This site asks a binder to do several kinds of chemistry at once. An exposed aromatic ring and small nonpolar residues call for close packing, and a polar loop beside them offers hydrogen bonds. A nearby helix carries an acid and a base within a short reach, so a charge that suits one may offend the other. The target is the oxaloacetate decarboxylase alpha chain, possibly only one domain of it, and the binder is a nanobody. The structures here are modelled and every binding effect is a prediction drawn from them, not a measurement.

Target sequence: MSNKVETLGPVIGAFLKYEATPLTRVAATAAKGTKAGTFVDAPLRDGKKLLALTDEDGGKVLVQPHNCVIDLSLVKAADVNAAASTGGNLEGLKKDGDPYGIVYQGTPQA

Starting binder sequence: EVQLVESGGGLVQAGGSLRLSCVASGITVELNFMAWYRQPPGNERDWVATIHEGRTFYADSVKGRFTVSRDNAKNTLYLQMNSLEPEDTATYYCWDGGNPIWGQGTLVTVSS

Computed backbone of the complex, before any changes:
């Protein structure tokens, strides 16, 4: 860990409000330049997407695939709509998370 | 083997209250990420409330009216539902995140 204090706490805490355990966090493949608060592919989730908790570094972002509460208040509504596997809306995204204990809360930004 | 058995559902008038119970076996309710979901007739299952290690979270539609809690000695999860509205009519399910499984559900019908 360098002396960069901004790394995991403030950015992750902006989106990840609670998790059962950090032991289930996963580094997911992401395109260069992917920003925290956008959605990335999660192949082991039947094509469903997960929220990037960090900016891309080395081709990876951090995600929490299990048992967590995600705040969407800093996430763009268009990104929520695009990420939903069905419905193209927040309700569809919430349904995507249900089998994995991923709870989405908050109102996405217009 | 993990089993979740919901109970306490029934018919209640709008404005009334009910307490749902979920008796668990094969897991320890105190330690697990536990939740309540509900499925309104003809609709998909919706998240209601989550509890883990004393932290609780609620869907906006139930916040202030519903309280999730547990009795660790009885290995039981509760959902206290107050100020019930017809829109709360649904089958309510207990959910365990340690082994992602659903209970059998208990029907709540809120009449206007």
């Amino acid at each position: 860990m360098s002396n960069k204090v901004e790394t995991l706490g403030p950015v992750i805490g902006a989106f990840l409000k609670y998790e059962a355990t950090p032991l289930t966090r996963v580094a997911a493949t992401a395109a260069k330049g992917t920003k925290a608060g956008t959605f990335v592919d999660a192949p082991l989730r039947d094509g469903k997407k997960l929220l990037a908790l960090t900016d891309e570094d080395g081709g990876k972002v951090l995600v929490q695939p299990h048992n967590c509460v995600i705040d969407l208040s800093l996430v763009k509504a268009a990104d929520v709509n695009a990420a939903a596997s069905t419905g193209g809306n927040l309700e569809g995204l919430k349904k995507d998370g249900d089998p994995y204990g991923i709870v989405y809360q908050g109102t996405p930004q217009a | 083997e993990v089993q979740l058995v919901e109970s306490g559902g029934g018919l209640v008038q709008a404005g009334g209250s009910l307490r749902l119970s979920c008796v668990a076996s094969g897991i320890t309710v105190e330690l697990n990420f536990m939740a309540w979901y509900r499925q309104p007739p003809g609709n998909e299952r919706d998240w209601v409330a989550t509890i883990h290690e004393g932290r609780t979270f609620y869907a906006d539609s139930v916040k202030g009216r519903f309280t999730v809690s547990r009795d660790n000695a009885k290995n039981t999860l509760y959902l206290q539902m107050n100020s019930l509205e017809p829109e709360d009519t649904a089958t309510y399910y207990c959910w365990d995140g340690g082994n992602p499984i659903w209970g059998q559900g208990t029907l709540v019908t809120v009449s206007s």

Numbering runs sequentially along each chain, not by an antibody scheme. In the starting model, the binder's Phe33 (CDR1) packs against target Tyr18, Ala20 and Asn67. His52 (CDR2) hydrogen-bonds to Tyr18 through both backbone and side chain, while Arg55 and Phe57, also in CDR2, pack on that same tyrosine. In CDR3, the Gly97 backbone hydrogen-bonds to target Asn67, and Trp95 lies against Tyr100 and Gly101. Framework residues Tyr37, Glu44 and Trp47 add packing at the edge. This design is the first incumbent.

### Trial 1: H52W

The mutation H52W gives weaker predicted binding, so the incumbent stays. His52 sits in CDR2, hydrogen-bonded to target Tyr18 and packed on Tyr18 and Ala20. The model does not place Trp52 reliably, so its contacts cannot be read. A likely reason is that the indole is too bulky for a spot fitted to histidine.

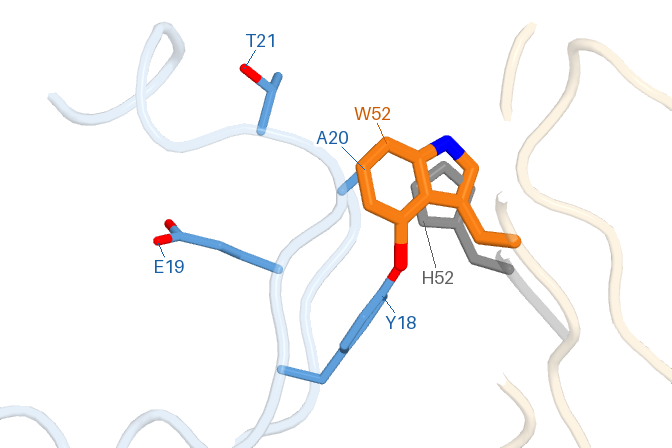
H52W in close-up, with the old side chain gray, the new one orange and target residues Tyr18, Glu19, Ala20 and Thr21 blue. Throughout, dashed lines are the polar contacts of just the one model drawn; some don't hold up in repeat predictions, and the text doesn't count them.

### Trial 2: F33R + E53V

F33R + E53V is a poorer predicted binder than the incumbent, which is kept. Phe33 packs on target Tyr18, Ala20 and Asn67; Glu53, in CDR2, only brushes Tyr18. Neither replacement has a dependable position in the model. Putting a charge where an aromatic ring was packed may be costly, but the pair cannot show which mutation does the harm.

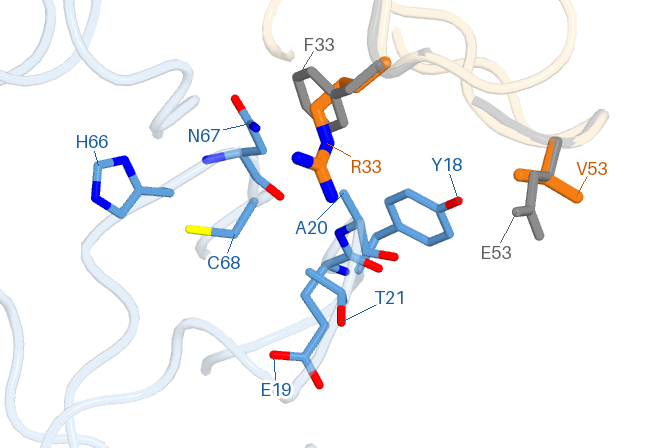
F33R + E53V laid onto the earlier design's pose, near target Tyr18, Ala20, Asn67 and Cys68.

### Trial 3: G97F

With G97F, predicted binding is weaker and the incumbent is unchanged. Gly97 is a CDR3 residue whose backbone hydrogen-bonds to target Asn67. The position of Phe97 is too uncertain to say whether that bond survives. Glycine has no side chain, so a large ring here probably crowds the loop against the target.

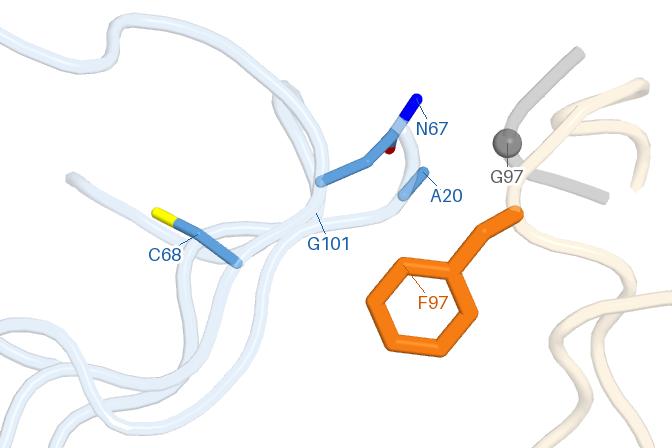
G97F in close-up, with target Ala20, Asn67, Cys68 and Gly101.

### Trial 4: F33S

The mutation F33S alone makes a poorer predicted binder, and the incumbent remains. The phenylalanine's packing on target Tyr18, Ala20 and Asn67 is what is at stake, and the model gives no trustworthy placement for Ser33. Serine is small and polar, so it presumably cannot fill the space the ring occupied.

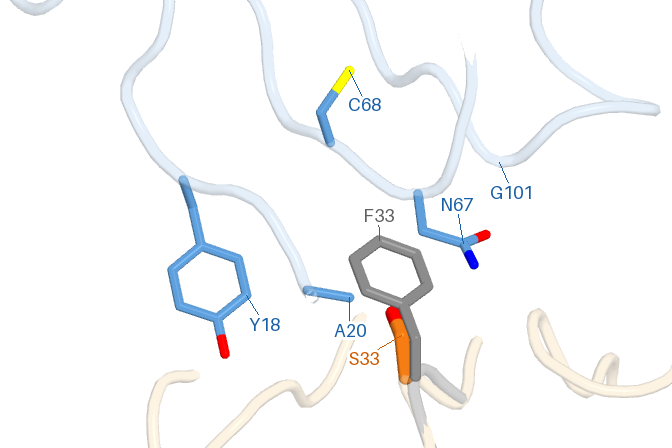
F33S laid onto the earlier design's pose, with target Tyr18, Ala20, Asn67, Cys68 and Gly101.

### Trial 5: R55H

R55H is a better predicted binder and becomes the new incumbent. Residue 55 lies in CDR2, and both the old arginine and the new histidine pack on target Tyr18. The partner is the same, so the contacts alone do not explain the gain. One possibility is that histidine's compact aromatic ring suits the tyrosine better than a long, flexible charged chain.

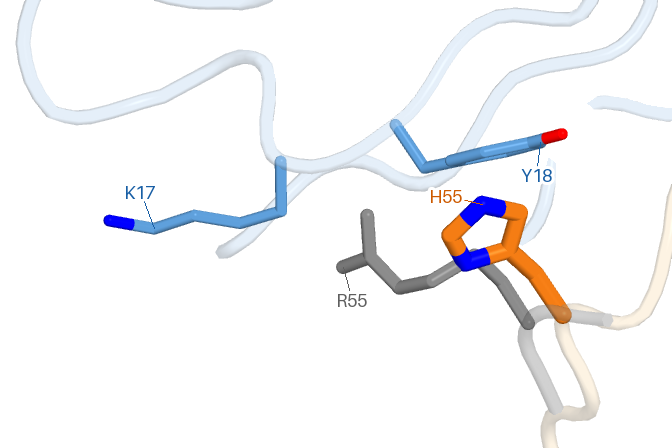
R55H in close-up, with target Lys17 and Tyr18.

### Trial 6: Y58D

Y58D leaves predicted binding about level, and the incumbent is retained. Tyr58, at the end of CDR2, reaches target Gln105 with a backbone hydrogen bond, and Asp58 makes the same bond. Since the backbone does the work, it is reasonable that swapping an aromatic side chain for an acidic one matters little.

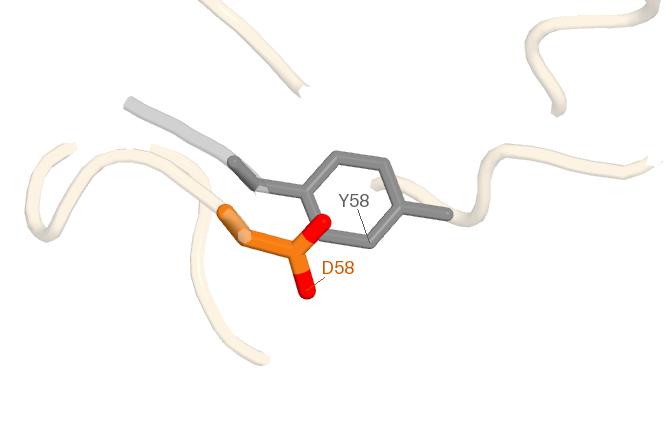
Y58D in close-up, with no target residue near enough to be drawn.

### Trial 7: G98N + P100R

Together, G98N + P100R give stronger predicted binding, and the pair is carried forward. Both residues are in CDR3. Gly98 has no lasting target contact, while Asn98 lightly meets target Asn67. Pro100 only grazes target Pro99, whereas Arg100 packs on Tyr100. The longer arginine plausibly offers more surface to that ring, but the two mutations were made together and the credit cannot be divided.

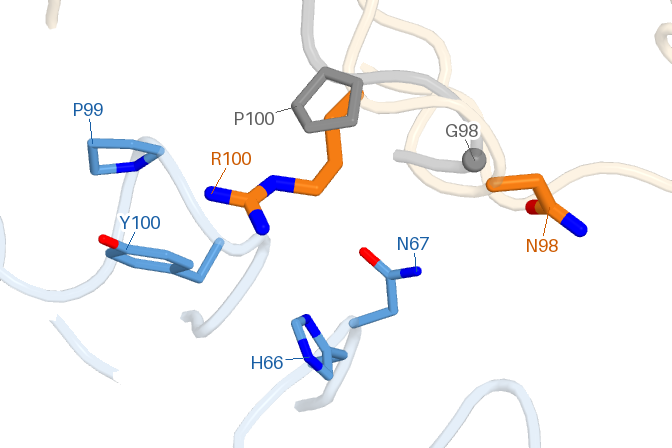
G98N + P100R in close-up, with target His66, Asn67, Pro99 and Tyr100.

### Trial 8: F33S

Repeated on the improved incumbent, F33S makes predicted binding much weaker and is not kept. As before, Phe33 packs on target Tyr18, Ala20 and Asn67, and Ser33 has no reliable modelled position. The loss is larger than on the starting design. The likely cause is the same: a small polar side chain replaces a large aromatic one.

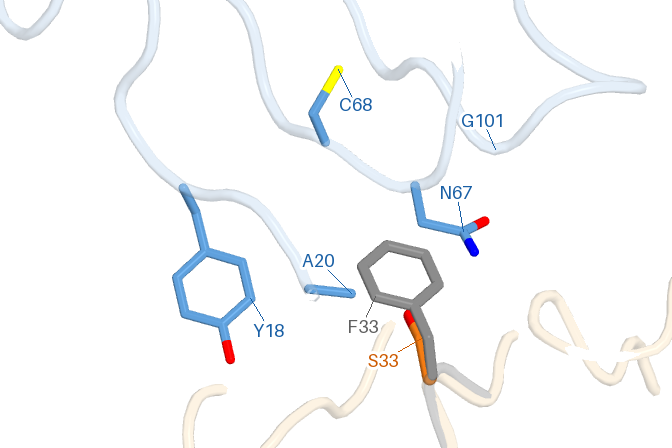
F33S laid onto the incumbent's pose, with target Tyr18, Ala20, Asn67, Cys68 and Gly101.

### Trial 9: F33Q

F33Q is a far poorer predicted binder, so the incumbent holds. Glutamine is much longer than serine, yet the model again fails to settle the new residue where phenylalanine packed on target Tyr18, Ala20 and Asn67. This suggests that length alone is not enough, and that a polar amide is a poor stand-in for an aromatic ring.

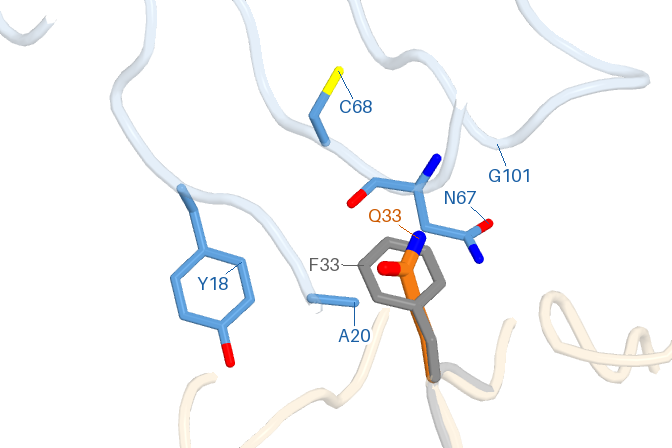
F33Q laid onto the incumbent's pose, with target Tyr18, Ala20, Asn67, Cys68 and Gly101.

### Trial 10: E53R

E53R brings stronger predicted binding and is the new incumbent. In CDR2, Glu53 and Arg53 alike touch target Tyr18 only lightly. The visible changes are in the framework: the Arg45 backbone now hydrogen-bonds to target Lys95, and the binder's Asp46 forms a salt bridge with that lysine. These contacts may account for the gain, though how a change at 53 brings them about is unclear.

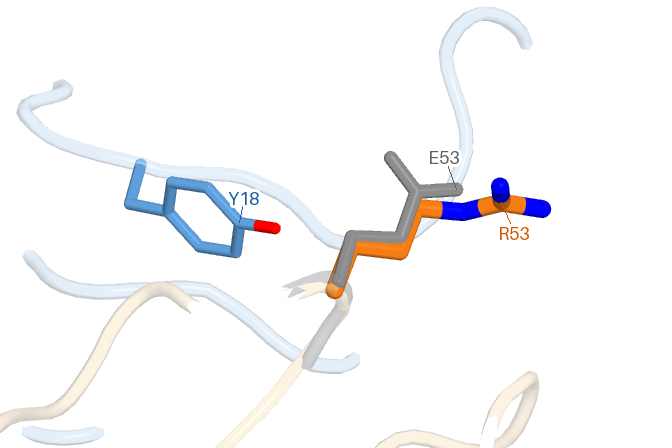
E53R in close-up, with target Tyr18.

### Trial 11: N99T

The mutation N99T yields a better predicted binder, which takes over as incumbent. Residue 99 is in CDR3, and neither asparagine nor threonine holds a steady contact with the target. What changes is Phe33, which now packs on target Gly101 as well as its earlier partners. Any benefit is therefore probably indirect, and the contacts do not show how it arises.

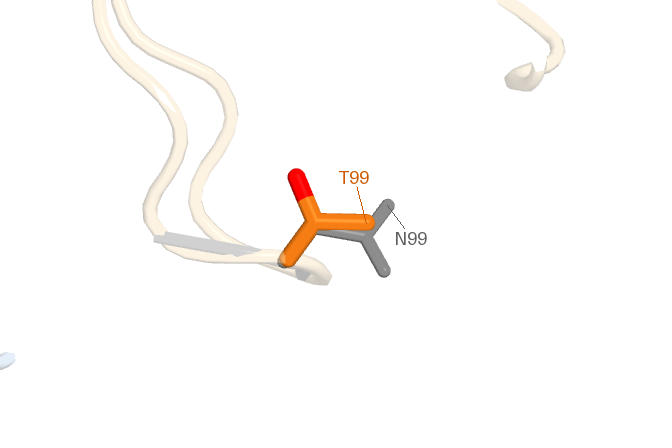
N99T in close-up, with no target residue near enough to be drawn.

### Trial 12: G97A

G97A makes predicted binding much weaker, leaving the incumbent in place. The Gly97 backbone hydrogen bond to target Asn67 disappears, and Ala97 keeps only a slight touch on that residue. The change adds just a methyl group, so even a little extra bulk here seems enough to disturb the bond.

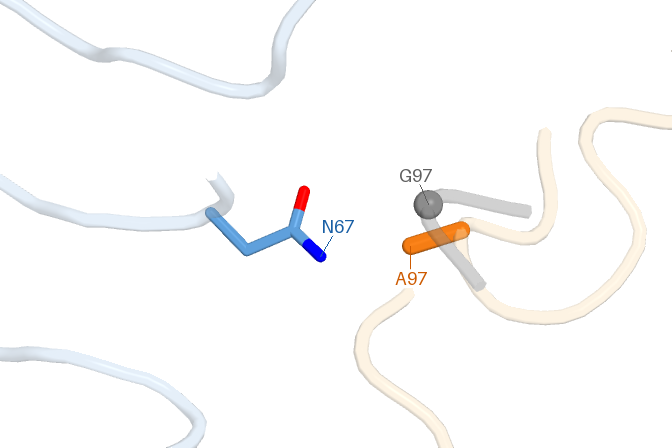
G97A in close-up, with target Asn67.

### Trial 13: T50S

T50S is a much poorer predicted binder and is dropped. Thr50, in CDR2, lightly touches target Val103, and Ser50 does the same. The damage appears elsewhere: Phe33 loses its packing on target Tyr18 and Gly101, and Tyr58 loses its backbone hydrogen bond to Gln105. Threonine's extra methyl may help hold the binder's own loops in place.

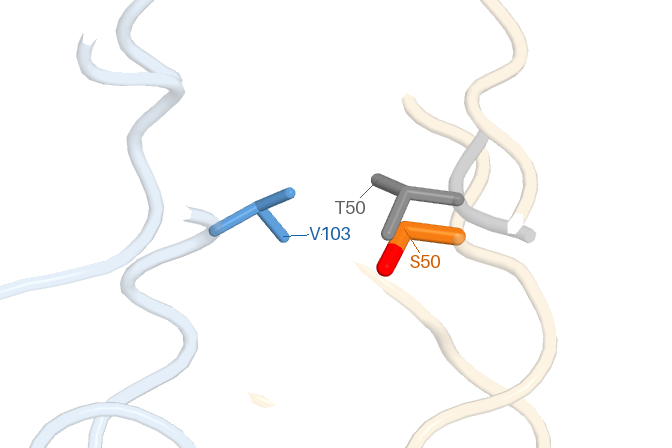
T50S in close-up, with target Val103.

### Trial 14: H52A

With H52A, predicted binding is far weaker and the incumbent stands. His52 makes two hydrogen bonds to target Tyr18 and packs on Tyr18 and Ala20; Ala52 keeps only the packing on Tyr18. Phe33 gains a contact with target Cys68, which evidently does not compensate. Alanine lacks the polar ring needed for the side chain's hydrogen bond, a probable part of the loss.

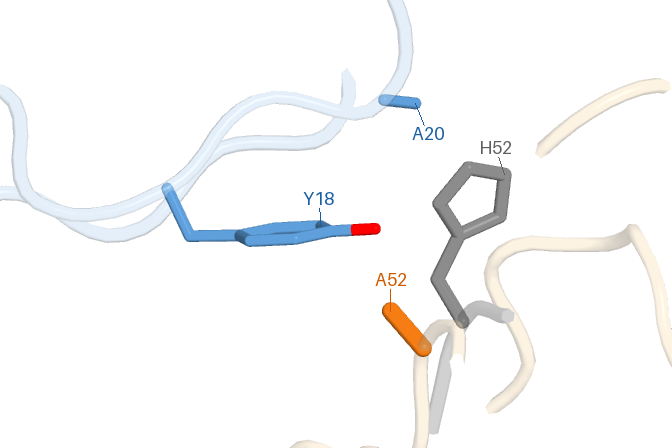
H52A in close-up, with target Tyr18 and Ala20.

### Trial 15: F33L + F57V

F33L + F57V gives much weaker predicted binding, and neither mutation is carried forward. Phe33 packs on target Tyr18, Ala20, Asn67 and Gly101, and Phe57 (CDR2) on Tyr18 and Val69. Neither new side chain is placed with confidence. Both mutations trade an aromatic ring for a smaller aliphatic group, which probably costs packing, but their shares cannot be separated here.

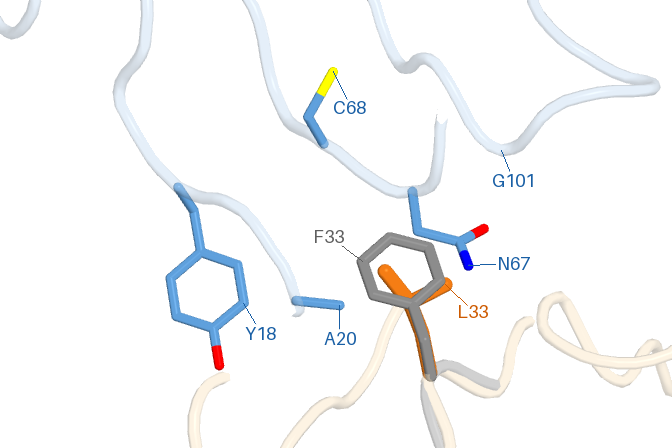
F33L, from the pair F33L + F57V, laid onto the incumbent's pose, with target Tyr18, Ala20, Asn67, Cys68 and Gly101.

### Trial 16: Y58F

Y58F scarcely alters predicted binding, so the incumbent is kept. Phe58 retains the backbone hydrogen bond to target Gln105 that Tyr58 makes. Removing the tyrosine's hydroxyl costs nothing noticeable, consistent with a position that contributes through its backbone.

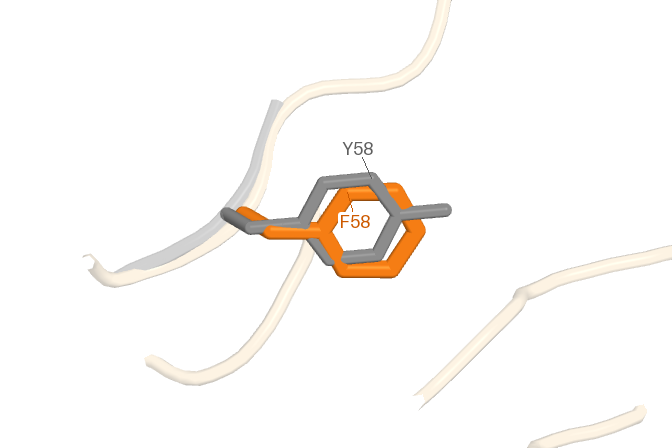
Y58F in close-up, with no target residue near enough to be drawn.

### Trial 17: F33T

F33T is a far poorer predicted binder, and the incumbent remains. Phe33's packing on target Tyr18, Ala20, Asn67 and Gly101 is again the contact at risk, and Thr33 cannot be placed reliably. Threonine has a methyl group but little bulk, probably too little to replace the ring.

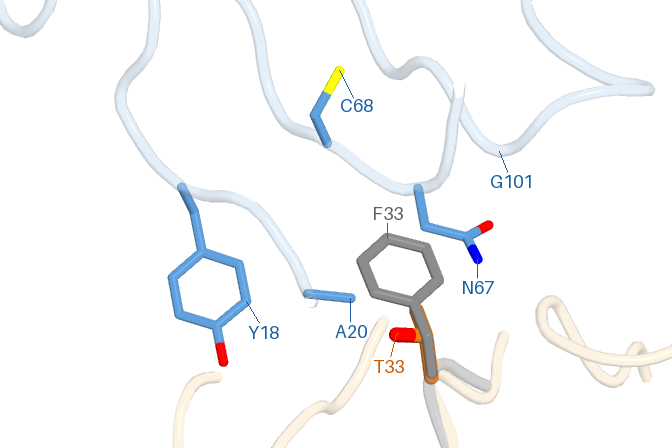
F33T laid onto the incumbent's pose, with target Tyr18, Ala20, Asn67, Cys68 and Gly101.

### Trial 18: R100K

R100K produces no clear change in predicted binding, and the incumbent is retained. Lys100 packs on target Tyr100 just as Arg100 does, and the binder's Trp95 also comes to pack on that tyrosine. Both side chains are long and positively charged, which may be why either serves.

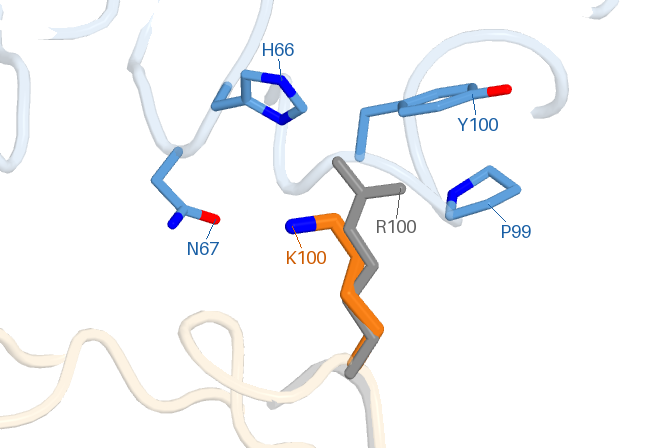
R100K in close-up, with target His66, Asn67, Pro99 and Tyr100.

### Trial 19: F33L

Tested alone, F33L gives weaker predicted binding, so the incumbent stays. Leu33 still packs on target Ala20 and Asn67 but loses Tyr18 and Gly101, while Trp95 gains packing on Tyr100. Leucine is greasy enough to keep part of the contact, but it has no aromatic ring to set against Tyr18, a plausible reason for the shortfall.

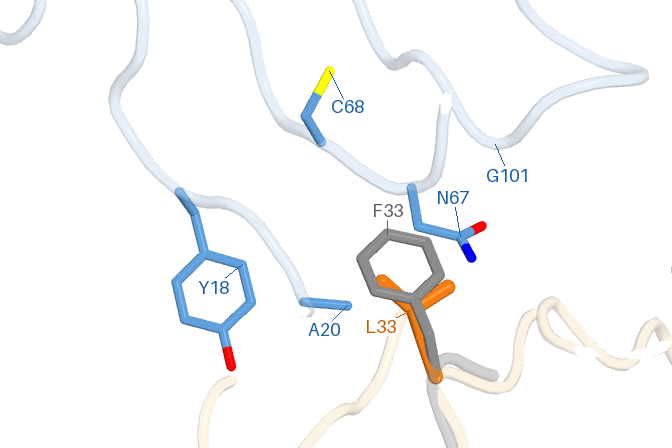
F33L in close-up, with target Tyr18, Ala20, Asn67, Cys68 and Gly101.

### The final design

The overall best is the incumbent from Trial 11, carrying R55H, G98N + P100R, E53R and N99T. It is a far better predicted binder than the starting design.

Final binder sequence: EVQLVESGGGLVQAGGSLRLSCVASGITVELNFMAWYRQPPGNERDWVATIHRGHTFYADSVKGRFTVSRDNAKNTLYLQMNSLEPEDTATYYCWDGNTRIWGQGTLVTVSS

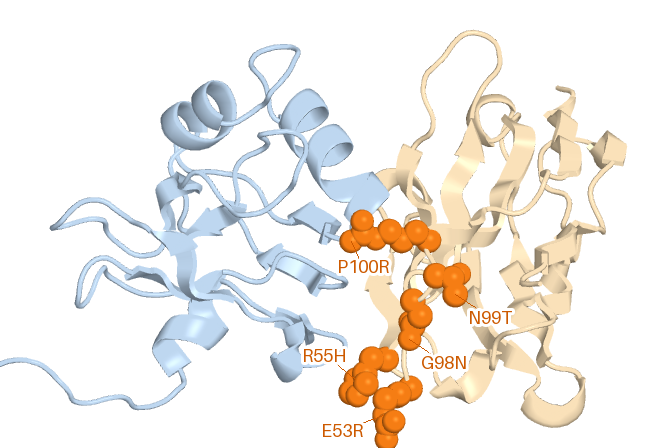
The whole final complex, with the target pale blue, the binder pale orange and the side chains that differ from the start shown as orange spheres.

### What this target wants from a binder

The predictions favor a large aromatic side chain at 33, set against target Tyr18, Ala20, Asn67 and Gly101. Serine, threonine and glutamine all fare worse there, and leucine recovers only part of the packing. Arginine also fails, though only alongside E53V.

At 52 they favor histidine, which both hydrogen-bonds to and packs on Tyr18; tryptophan and alanine are each poorer. At 97 they favor glycine, whose backbone meets Asn67, and advise against adding any side chain. Threonine at 50 is worth keeping, since even serine is costly.

Around these anchors, histidine is preferred to arginine at 55, arginine to glutamate at 53, and threonine to asparagine at 99, although the contacts explain the last two only indirectly. A long, positively charged residue at 100 suits Tyr100, with arginine and lysine about equal; its gain over proline was seen only together with G98N. Position 58 tolerates varied side chains while its backbone bond to Gln105 holds. Phe57 packs well, but its own importance remains unsettled.